# Editing an antibody Fv against glutaredoxin

The target is a bacterial glutaredoxin: MASVIIYTTNSCPYCKAAKNLLHSKGIPYQEINVEEDQTKRKWLTQVTGQRTVPQIFINDKSIGGFQELSELDQEGKLDGMLV

The starting Fv, with heavy and light chains each numbered sequentially, is: VH: QVQLLESGAELARPGASVKLSCKASGYTFTDHAMQWVRQRPGQGLEWIGAIIPENGKTRYSQKFKGKATLTADTSSSTASMQLSSLASEDSAVYYCARFRGKDHYWGQGTSVTVSS VL: DIQMTQSPSSLSASLGGKVTITCKANQDVYLLVAWYQHKPGKGPRLLIYYADNLGSGISSRFSGSGSGRDYSFSISNLEPEDAATYYCLQRKNSTGTFGGGTKLEIK

Predicted complex (target, then binder):
């Protein structure tokens, strides 16, 4: 079973798009809102090299944001991920 | 290094079919979708469609449904496009391409000429 | 199919100058926009991906921006080698659409 974690903030359109994509594929995920968590946002920047949300991890590996998730779907990589 | 090597130039009569091939190397063929693009003389780039080699799933531009058929042979790491019912407007250079993030790769292009 | 309206269709500019090209989609494409350079006899070259990220080995003279339906691409400090045709490409929903292209001439 793959583990999916998405880090988000409030009022984040690409976070909503990412969650909608995961939902449409039937992929369960844990959401961690970092709006008021400065320490977690700094940690995300360190491990991903990016300051943006969403930040998505699959099996503890950073895959990036919505655009990267969308490309994984376009390559057929989400369809078999949790099987 | 990633390479996409396309088949040689094609000359065809109107109404015929041709099959273009694109042999991939330097990466795991089943990990990436293969895109097809054409450019008619003096015209811009047109996206034709894409295939996912692992499962054979395809997507087409509406314009090319019924014109193009995409297939993939995982044993030879080769993607193919068949163009049917050729007309003079199908004369073009046809590219295979692989798009992901910052890493986009293109074949050298295959010229197709349709003449009576 | 998603439409991409690219403008202008051609332009001419001086060495050292700056140009801006735009693409407008008929629906939100969520930054899934790339910009290509294409010269006769060569394959297309990726310049910008995800609307504003530089491709591998691409000079910072090239830049992109935009969101929603509206995207822009710019070249600063124009060089003779920048004479080419430029295209936007959208890739939403496993589809693709190129803009109509912009032919850039350097005087």
């Amino acid at each position: 079973m793959a583990s999916v974690i998405i880090y988000t903030t409030n009022s984040c359109p690409y976070c909503k798009a990412a969650k909608n994509l995961l939902h449409s594929k039937g992929i369960p995920y844990q959401e961690i809102n970092v709006e008021e968590d400065q320490t977690k946002r700094k940690w995300l920047t360190q491990v991903t090299g990016q300051r943006t949300v969403p930040q998505i991890f699959i099996n503890d590996k950073s895959i990036g944001g919505f655009q990267e998730l969308s490309e994984l779907d376009q390559e057929g990589k989400l369809d078999g991920m949790l099987v | 290094q990633v390479q996409l090597l396309e088949s040689g130039a094609e000359l065809a009569r109107p109404g015929a079919s041709v099959k273009l091939s694109c042999k991939a190397s330097g990466y795991t063929f089943t990990d990436h979708a293969m895109q097809w693009v054409r450019q008619r003389p003096g015209q811009g780039l047109e996206w034709i469609g894409a295939i996912i080699p692992e499962n054979g799933k395809t997507r087409y531009s509406q314009k090319f449904k019924g014109k193009a058929t995409l297939t993939a042979d995982t044993s030879s790491s080769t993607a193919s496009m068949q163009l049917s019912s050729l007309a003079s407007e199908d004369s073009a250079v046809y590219y295979c391409a692989r798009f992901r993030g910052k890493d986009h790769y293109w074949g050298q292009g295959t010229s197709v000429t349709v003449s009576s | 199919d998603i439409q991409m309206t690219q403008s202008p269709s051609s332009l001419s500019a001086s060495l050292g100058g700056k140009v801006t090209i735009t693409c407008k989609a008929n629906q939100d494409v969520y930054l899934l926009v790339a910009w290509y350079q294409h010269k006769p006899g060569k394959g297309p070259r990726l310049l910008i991906y995800y609307a504003d990220n530089l491709g591998s080995g691409i000079s910072s003279r090239f830049s992109g921006s935009g969101s929603g339906r509206d995207y822009s691409f710019s070249i600063s400090n124009l060089e003779p080698e920048d004479a080419a045709t430029y295209y936007c490409l959208q890739r939403k929903n496993s589809t693709g659409t190129f803009g109509g292209g912009t032919k850039l001439e350097i005087k």

Every structure and binding effect described here is computed rather than measured.

## Light-chain loops and heavy CDR1

The first trial makes light L31E/L32P/Y50L, and predicted engagement of the target wanes sharply. In the starting design, light Leu31 rests against target Tyr14 and Gln67, and light Leu32 against Gln67. Light Tyr50 lies across target Gln67, Glu68 and Glu71, hydrogen-bonding to Glu71. The variant cannot be placed reliably. Lost packing or a proline-distorted loop could be responsible, and the starting design remains the best design so far.

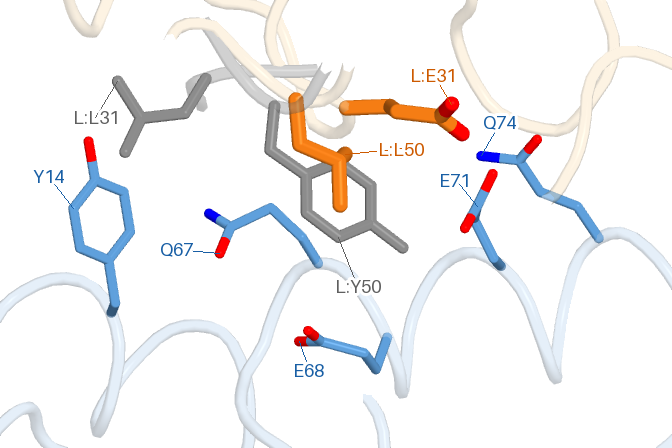
Light Y50L and L31E are laid onto the earlier pose near target Tyr14, Gln67 and Glu71, with old side chains gray, new ones orange and target residues blue. Each close-up shows one of several predicted models, with close polar atoms joined by dashes; a bond that most other predictions lack is treated as absent in the text.

Next comes heavy H32Y, and the computed verdict is a roughly equivalent binder. Histidine and tyrosine both only graze target Glu75. Heavy Ala33 gains packing on that glutamate and light Ser94 gains hydrogen bonds to target Gln74, without evident benefit. The edit is not kept.

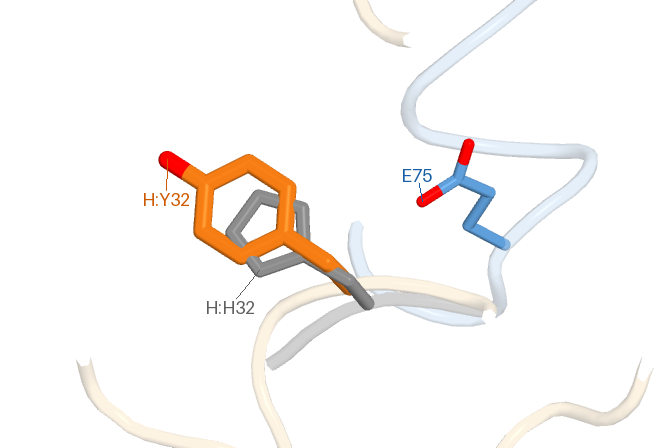
Heavy H32Y is shown beside target Glu75.

The light L32F variant is predicted to bind far less strongly. Leucine packs against target Gln67, whereas phenylalanine yields no dependable complex. Both are hydrophobic, so the larger, rigid ring may simply not fit. Leucine stays.

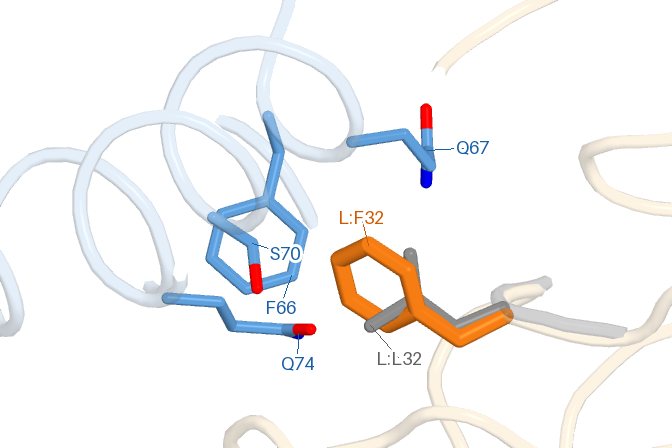
Light L32F is laid onto the earlier pose near target Phe66, Gln67 and Ser70.

From what the model says, heavy H32S likely diminishes binding greatly. The histidine hardly reaches target Glu75, so its contacts do not explain why the variant lacks a trustworthy pose. Since tyrosine is tolerated here, a ring may help support the loop. The edit is dropped.

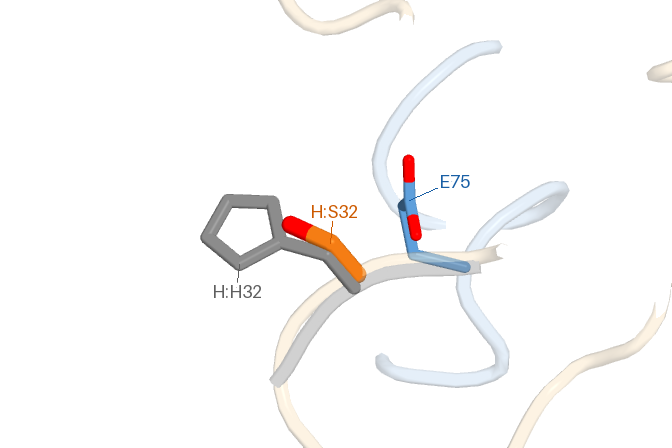
Heavy H32S is laid onto the earlier pose beside target Glu75.

The model suggests that heavy A33Y with light L31W/R91T leaves affinity much lower than before. Originally, the heavy Ala33 backbone hydrogen-bonds to target Glu75, light Leu31 meets target Tyr14 and Gln67, and light Arg91 hydrogen-bonds to target Gln74. No convincing arrangement emerges afterward. Crowding by the new rings and loss of the arginine are both plausible causes, and none of the edits is kept.

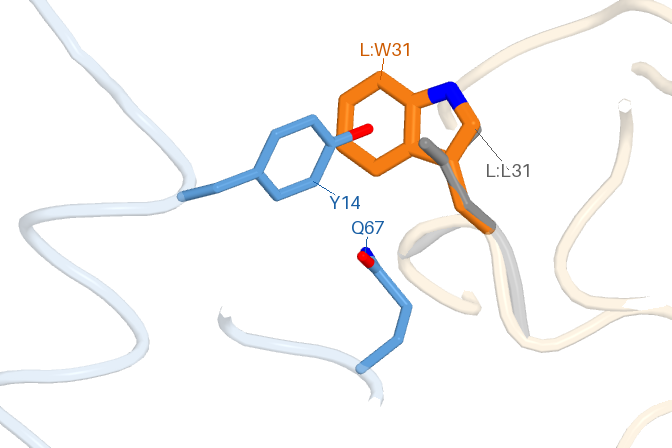
Light L31W is laid onto the earlier pose near target Tyr14 and Gln67.

## Around the target helix from Phe66 to Glu75

With heavy F99Y, in CDR3, modelled engagement persists essentially unchanged. Phenylalanine skims target Glu71 and Glu75, and tyrosine skims only Glu75. Heavy Ala33 and Arg100 gain some packing, but the added hydroxyl finds no target partner. The starting design stands.

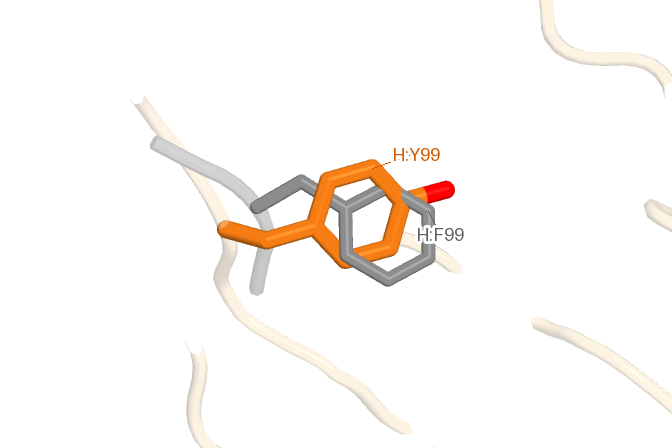
Heavy F99Y is shown with no target residue close enough to draw.

For light L32E, the predicted verdict is a comparable binder. Leucine's contact with target Gln67 gives way to packing on Phe66 and a hydrogen bond to Ser70. The pose shifts, and heavy Arg100 gains a salt bridge to target Glu71, while heavy Ala33 and light Tyr30 lose backbone hydrogen bonds. Gains and losses appear to cancel, and the edit is set aside.

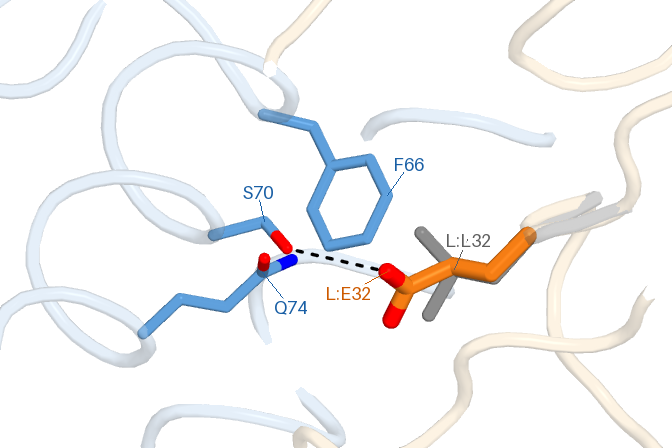
Light L32E is shown near target Phe66 and Ser70, with the old binder laid onto the new pose.

The variant combining heavy I52V with light Y30F/R91L is expected to bind far less strongly. Before the edits, heavy Ile52 touches target Glu75, light Tyr30 lies against target Tyr14 and Phe66, and light Arg91 hydrogen-bonds to target Gln74. Afterward the pose is uncertain. Leucine cannot make arginine's side-chain hydrogen bond, but this trial does not isolate that loss. All three edits are discarded.

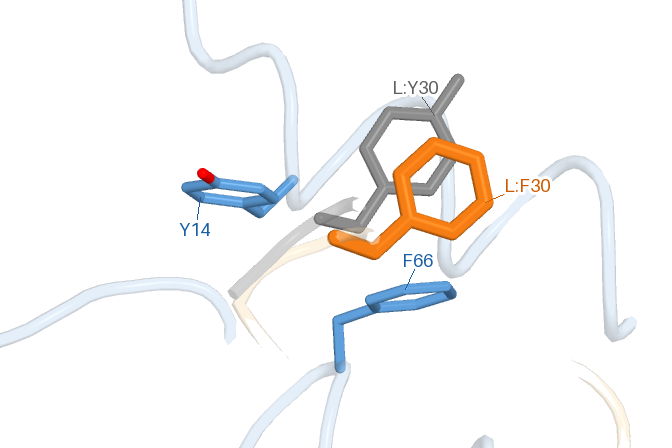
Light Y30F is laid onto the earlier pose near target Tyr14 and Phe66.

With heavy T30V/R100K and light S94G, predicted engagement wanes. Heavy position 30 stays at the fringe of target Lys77, and heavy Lys100 packs on target Glu71 where arginine meets Glu75. Light Gly94, lacking a side chain, nearly loses target Gln74. Light Tyr50 also loses packing on target Glu68 and Glu71, suggesting a looser fit. These edits are not kept.

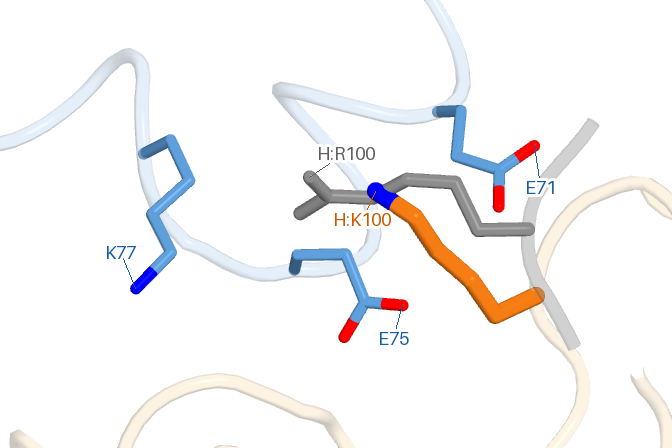
Heavy R100K is shown with target Glu71, Glu75 and Lys77.

For heavy G101S with light Y30S/Y50A, the computed verdict is an impaired binder. In a shifted pose, heavy Ser101 keeps glycine's backbone hydrogen bond to target Glu71 and adds one from its hydroxyl. However, light Ser30 gives up the packing on target Tyr14 and Phe66. Light Ala50 loses target Glu68 and Glu71, although its backbone bonds to Tyr14. Removing the aromatic rings probably outweighs the new bonds, and the starting design stays.

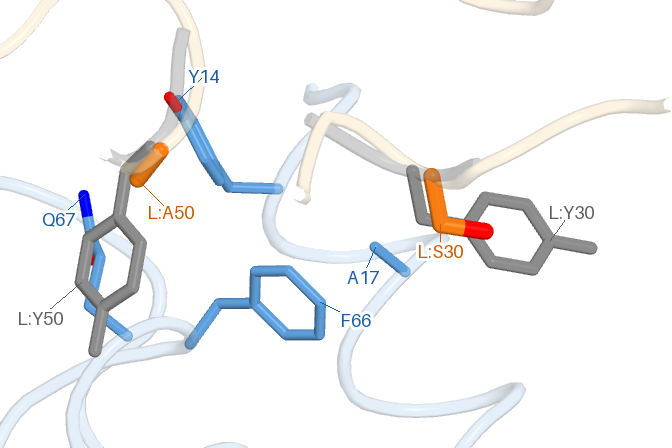
Light Y50A and Y30S are shown near target Tyr14, Phe66 and Gln67, with the old binder laid onto the new pose.

The heavy F99L/R100F/G101K variant is predicted to bind more strongly. Heavy Leu99 remains peripheral, while heavy Phe100 covers target Glu71 as well as Glu75. Heavy Lys101 replaces glycine's backbone bond to target Glu71 with packing and a salt bridge. Nearby, heavy His32 gains a hydrogen bond to target Glu75, though heavy Asp31 loses its salt bridge to target Lys77. Moving the positive charge along the loop and placing a ring beside it may suit this acidic helix, but no single edit can take the credit. This becomes the best design so far.

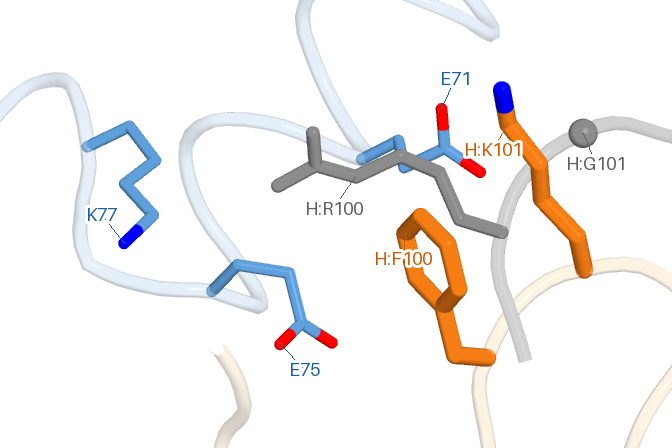
Heavy R100F and G101K are shown with target Glu71, Glu75 and Lys77.

## The target's Tyr14 patch and Glu75 edge

From what the model says, light Y30T likely diminishes binding. Tyrosine now spans target Pro13, Tyr14, Ala17 and Phe66, whereas threonine reaches only Ala17 and Phe66. This lone edit suggests that the largely nonpolar patch rewards a broad side chain. Tyrosine stays.

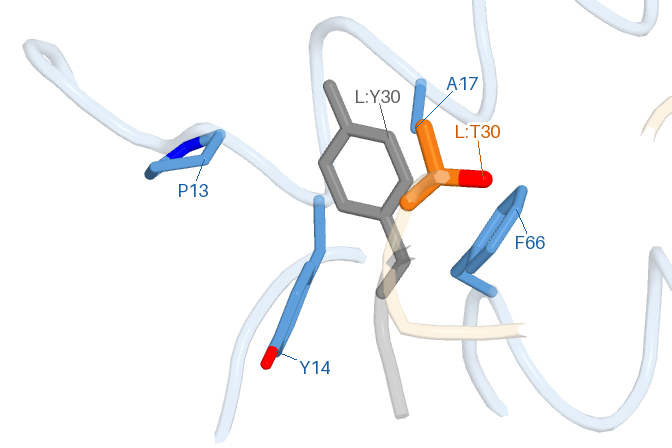
Light Y30T is shown with target Pro13, Tyr14, Ala17 and Phe66.

The model suggests that heavy H32W/I52S with light R91E leaves affinity far lower. The edits replace heavy His32, bonded to target Glu75, heavy Ile52, resting on target Glu75 and Gly76, and light Arg91, against target Gln74. The variant has no reliable placement and is dropped. Added bulk, lost packing or a negative charge near an acidic surface could each contribute.

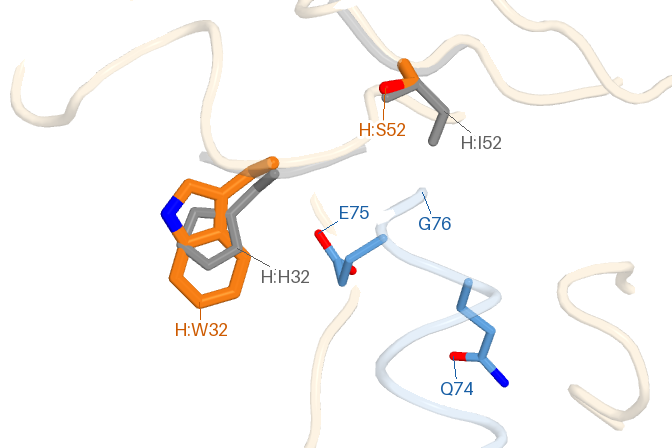
Heavy I52S and H32W are laid onto the earlier pose near target Gln74, Glu75 and Gly76.

With heavy H32S/A33S and light L31F, computed engagement weakens. Light Phe31 adds target Pro13 to leucine's contact with Tyr14, but heavy positions 32 and 33 lose their hydrogen bonds to target Glu75. The pose shifts, and the salt bridge from heavy Glu54 to target Lys77 breaks. The light chain seems to gain less than the heavy chain loses, and the edits are not kept.

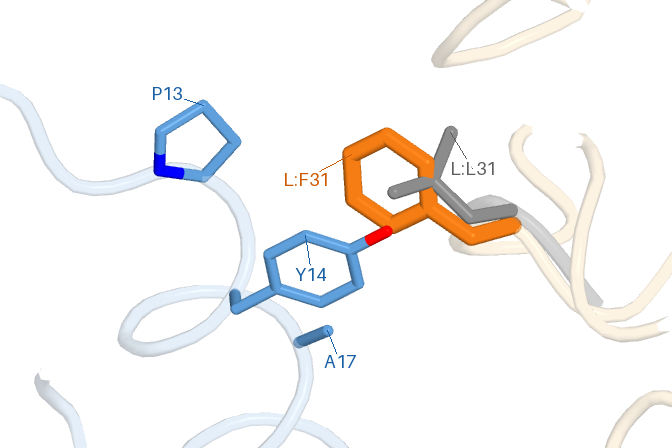
Light L31F is shown near target Pro13, Tyr14 and Ala17, with the old binder laid onto the new pose.

For light L31R, the predicted verdict is an improved binder. Like leucine, arginine lies against target Tyr14, and its cationic tip may suit that aromatic ring. Elsewhere, target Asp79 gains a hydrogen bond from heavy Asn55 and a salt bridge from heavy Arg59, while light Tyr50 loses its hydrogen bond to target Glu71. The benefit may therefore be partly indirect. The edit joins the best design so far.

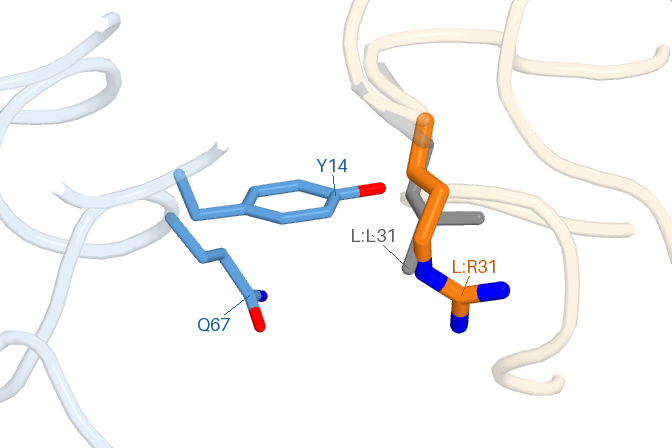
Light L31R is shown with target Tyr14 and Gln67.

## Heavy-chain loops and the target's acidic face

The heavy K101R variant is expected to bind about as strongly. In the best design so far, lysine packs on target Glu71 without the earlier salt bridge. Arginine makes both contacts to no clear advantage, suggesting that either long cation serves. Lysine stays.

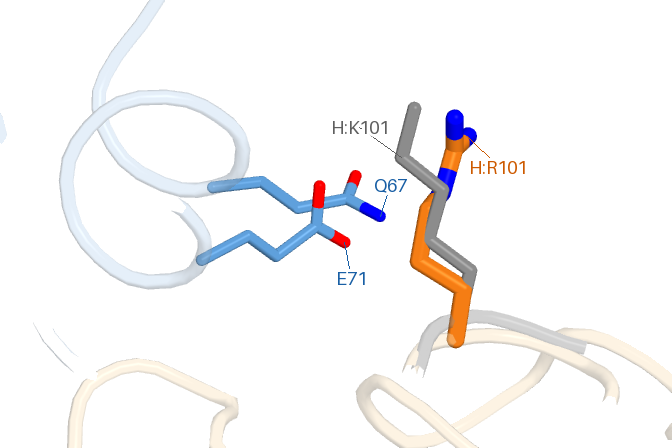
Heavy K101R is shown with target Gln67 and Glu71.

According to the model, heavy L99T/F100Y with light L32M likely diminishes binding. The edited positions keep their partners: heavy 99 brushes target Glu75, heavy 100 packs on it, and light 32 meets target Phe66 and Ser70. Light Ser94 loses packing on target Asp73, but the contacts otherwise explain little. The edits are dropped.

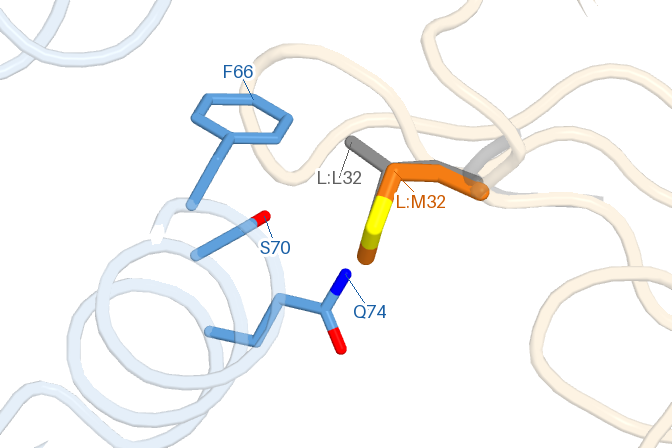
Light L32M is shown with target Phe66, Ser70 and Gln74.

The model suggests that heavy D31Y/A33S with light Y49F leaves affinity lower than before. Heavy Tyr31 retains the backbone bond to target Lys77. Heavy Ser33 keeps its backbone bond to target Glu75 but trades packing there for a hydrogen bond to Gln74. Light position 49, in the framework, loses its faint contact with target Gln67. Heavy Arg59 also loses bonds to target Asp73 and Asp79, which a new salt bridge from heavy Lys57 to Asp79 may not offset. None of the edits is kept.

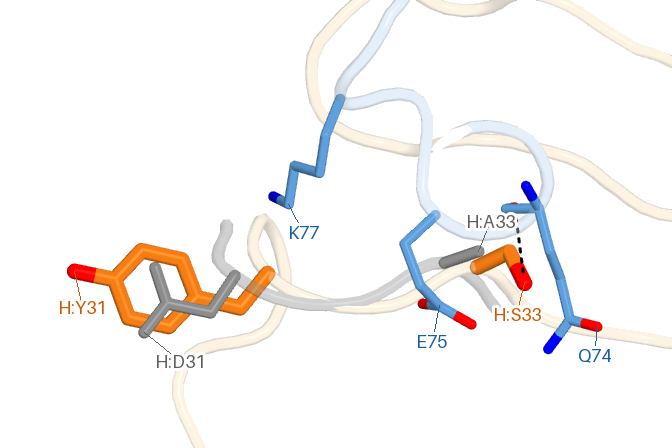
Heavy A33S and D31Y are shown with target Gln74, Glu75 and Lys77.

## The whole interface

The overall best design carries heavy F99L/R100F/G101K and light L31R, and is predicted to be far better than the start, with a confidently modelled interface: VH: QVQLLESGAELARPGASVKLSCKASGYTFTDHAMQWVRQRPGQGLEWIGAIIPENGKTRYSQKFKGKATLTADTSSSTASMQLSSLASEDSAVYYCARLFKKDHYWGQGTSVTVSS VL: DIQMTQSPSSLSASLGGKVTITCKANQDVYRLVAWYQHKPGKGPRLLIYYADNLGSGISSRFSGSGSGRDYSFSISNLEPEDAATYYCLQRKNSTGTFGGGTKLEIK

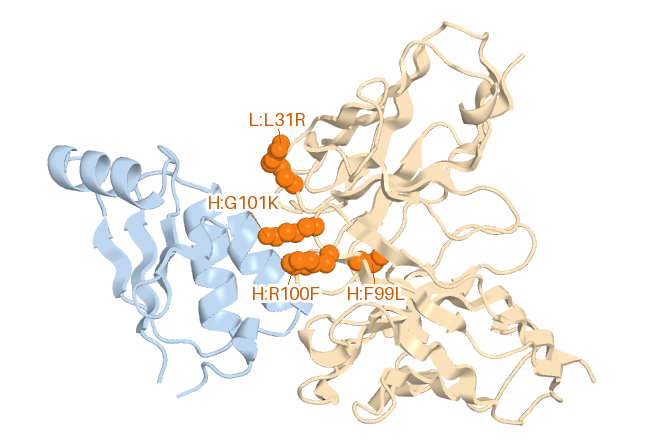
The final complex shows the target in pale blue and the binder in pale orange, with side chains that differ from the start as orange spheres.

On the target patch around Tyr14 and Phe66, the predictions favor a broad aromatic at light 30, arginine at light 31 and a moderate-sized side chain such as leucine at light 32. Against target Glu71 and Glu75, they favor heavy Leu99 and Phe100 together with a long cation at heavy 101, supported by a ring at heavy 32, alanine at heavy 33 and isoleucine at heavy 52. The favored design also pairs heavy Glu54 with target Lys77, and heavy Arg59 with target Asp73 and Asp79, while light Tyr50 covers target Gln67 and light Arg91 and Ser94 hold target Gln74.

The predictions argue most directly against phenylalanine at light 32, serine at heavy 32 and shrinking light Tyr30. Replacing heavy Ala33, heavy Ile52, light Tyr50 or light Arg91 also looks risky, although that evidence comes only from combined edits.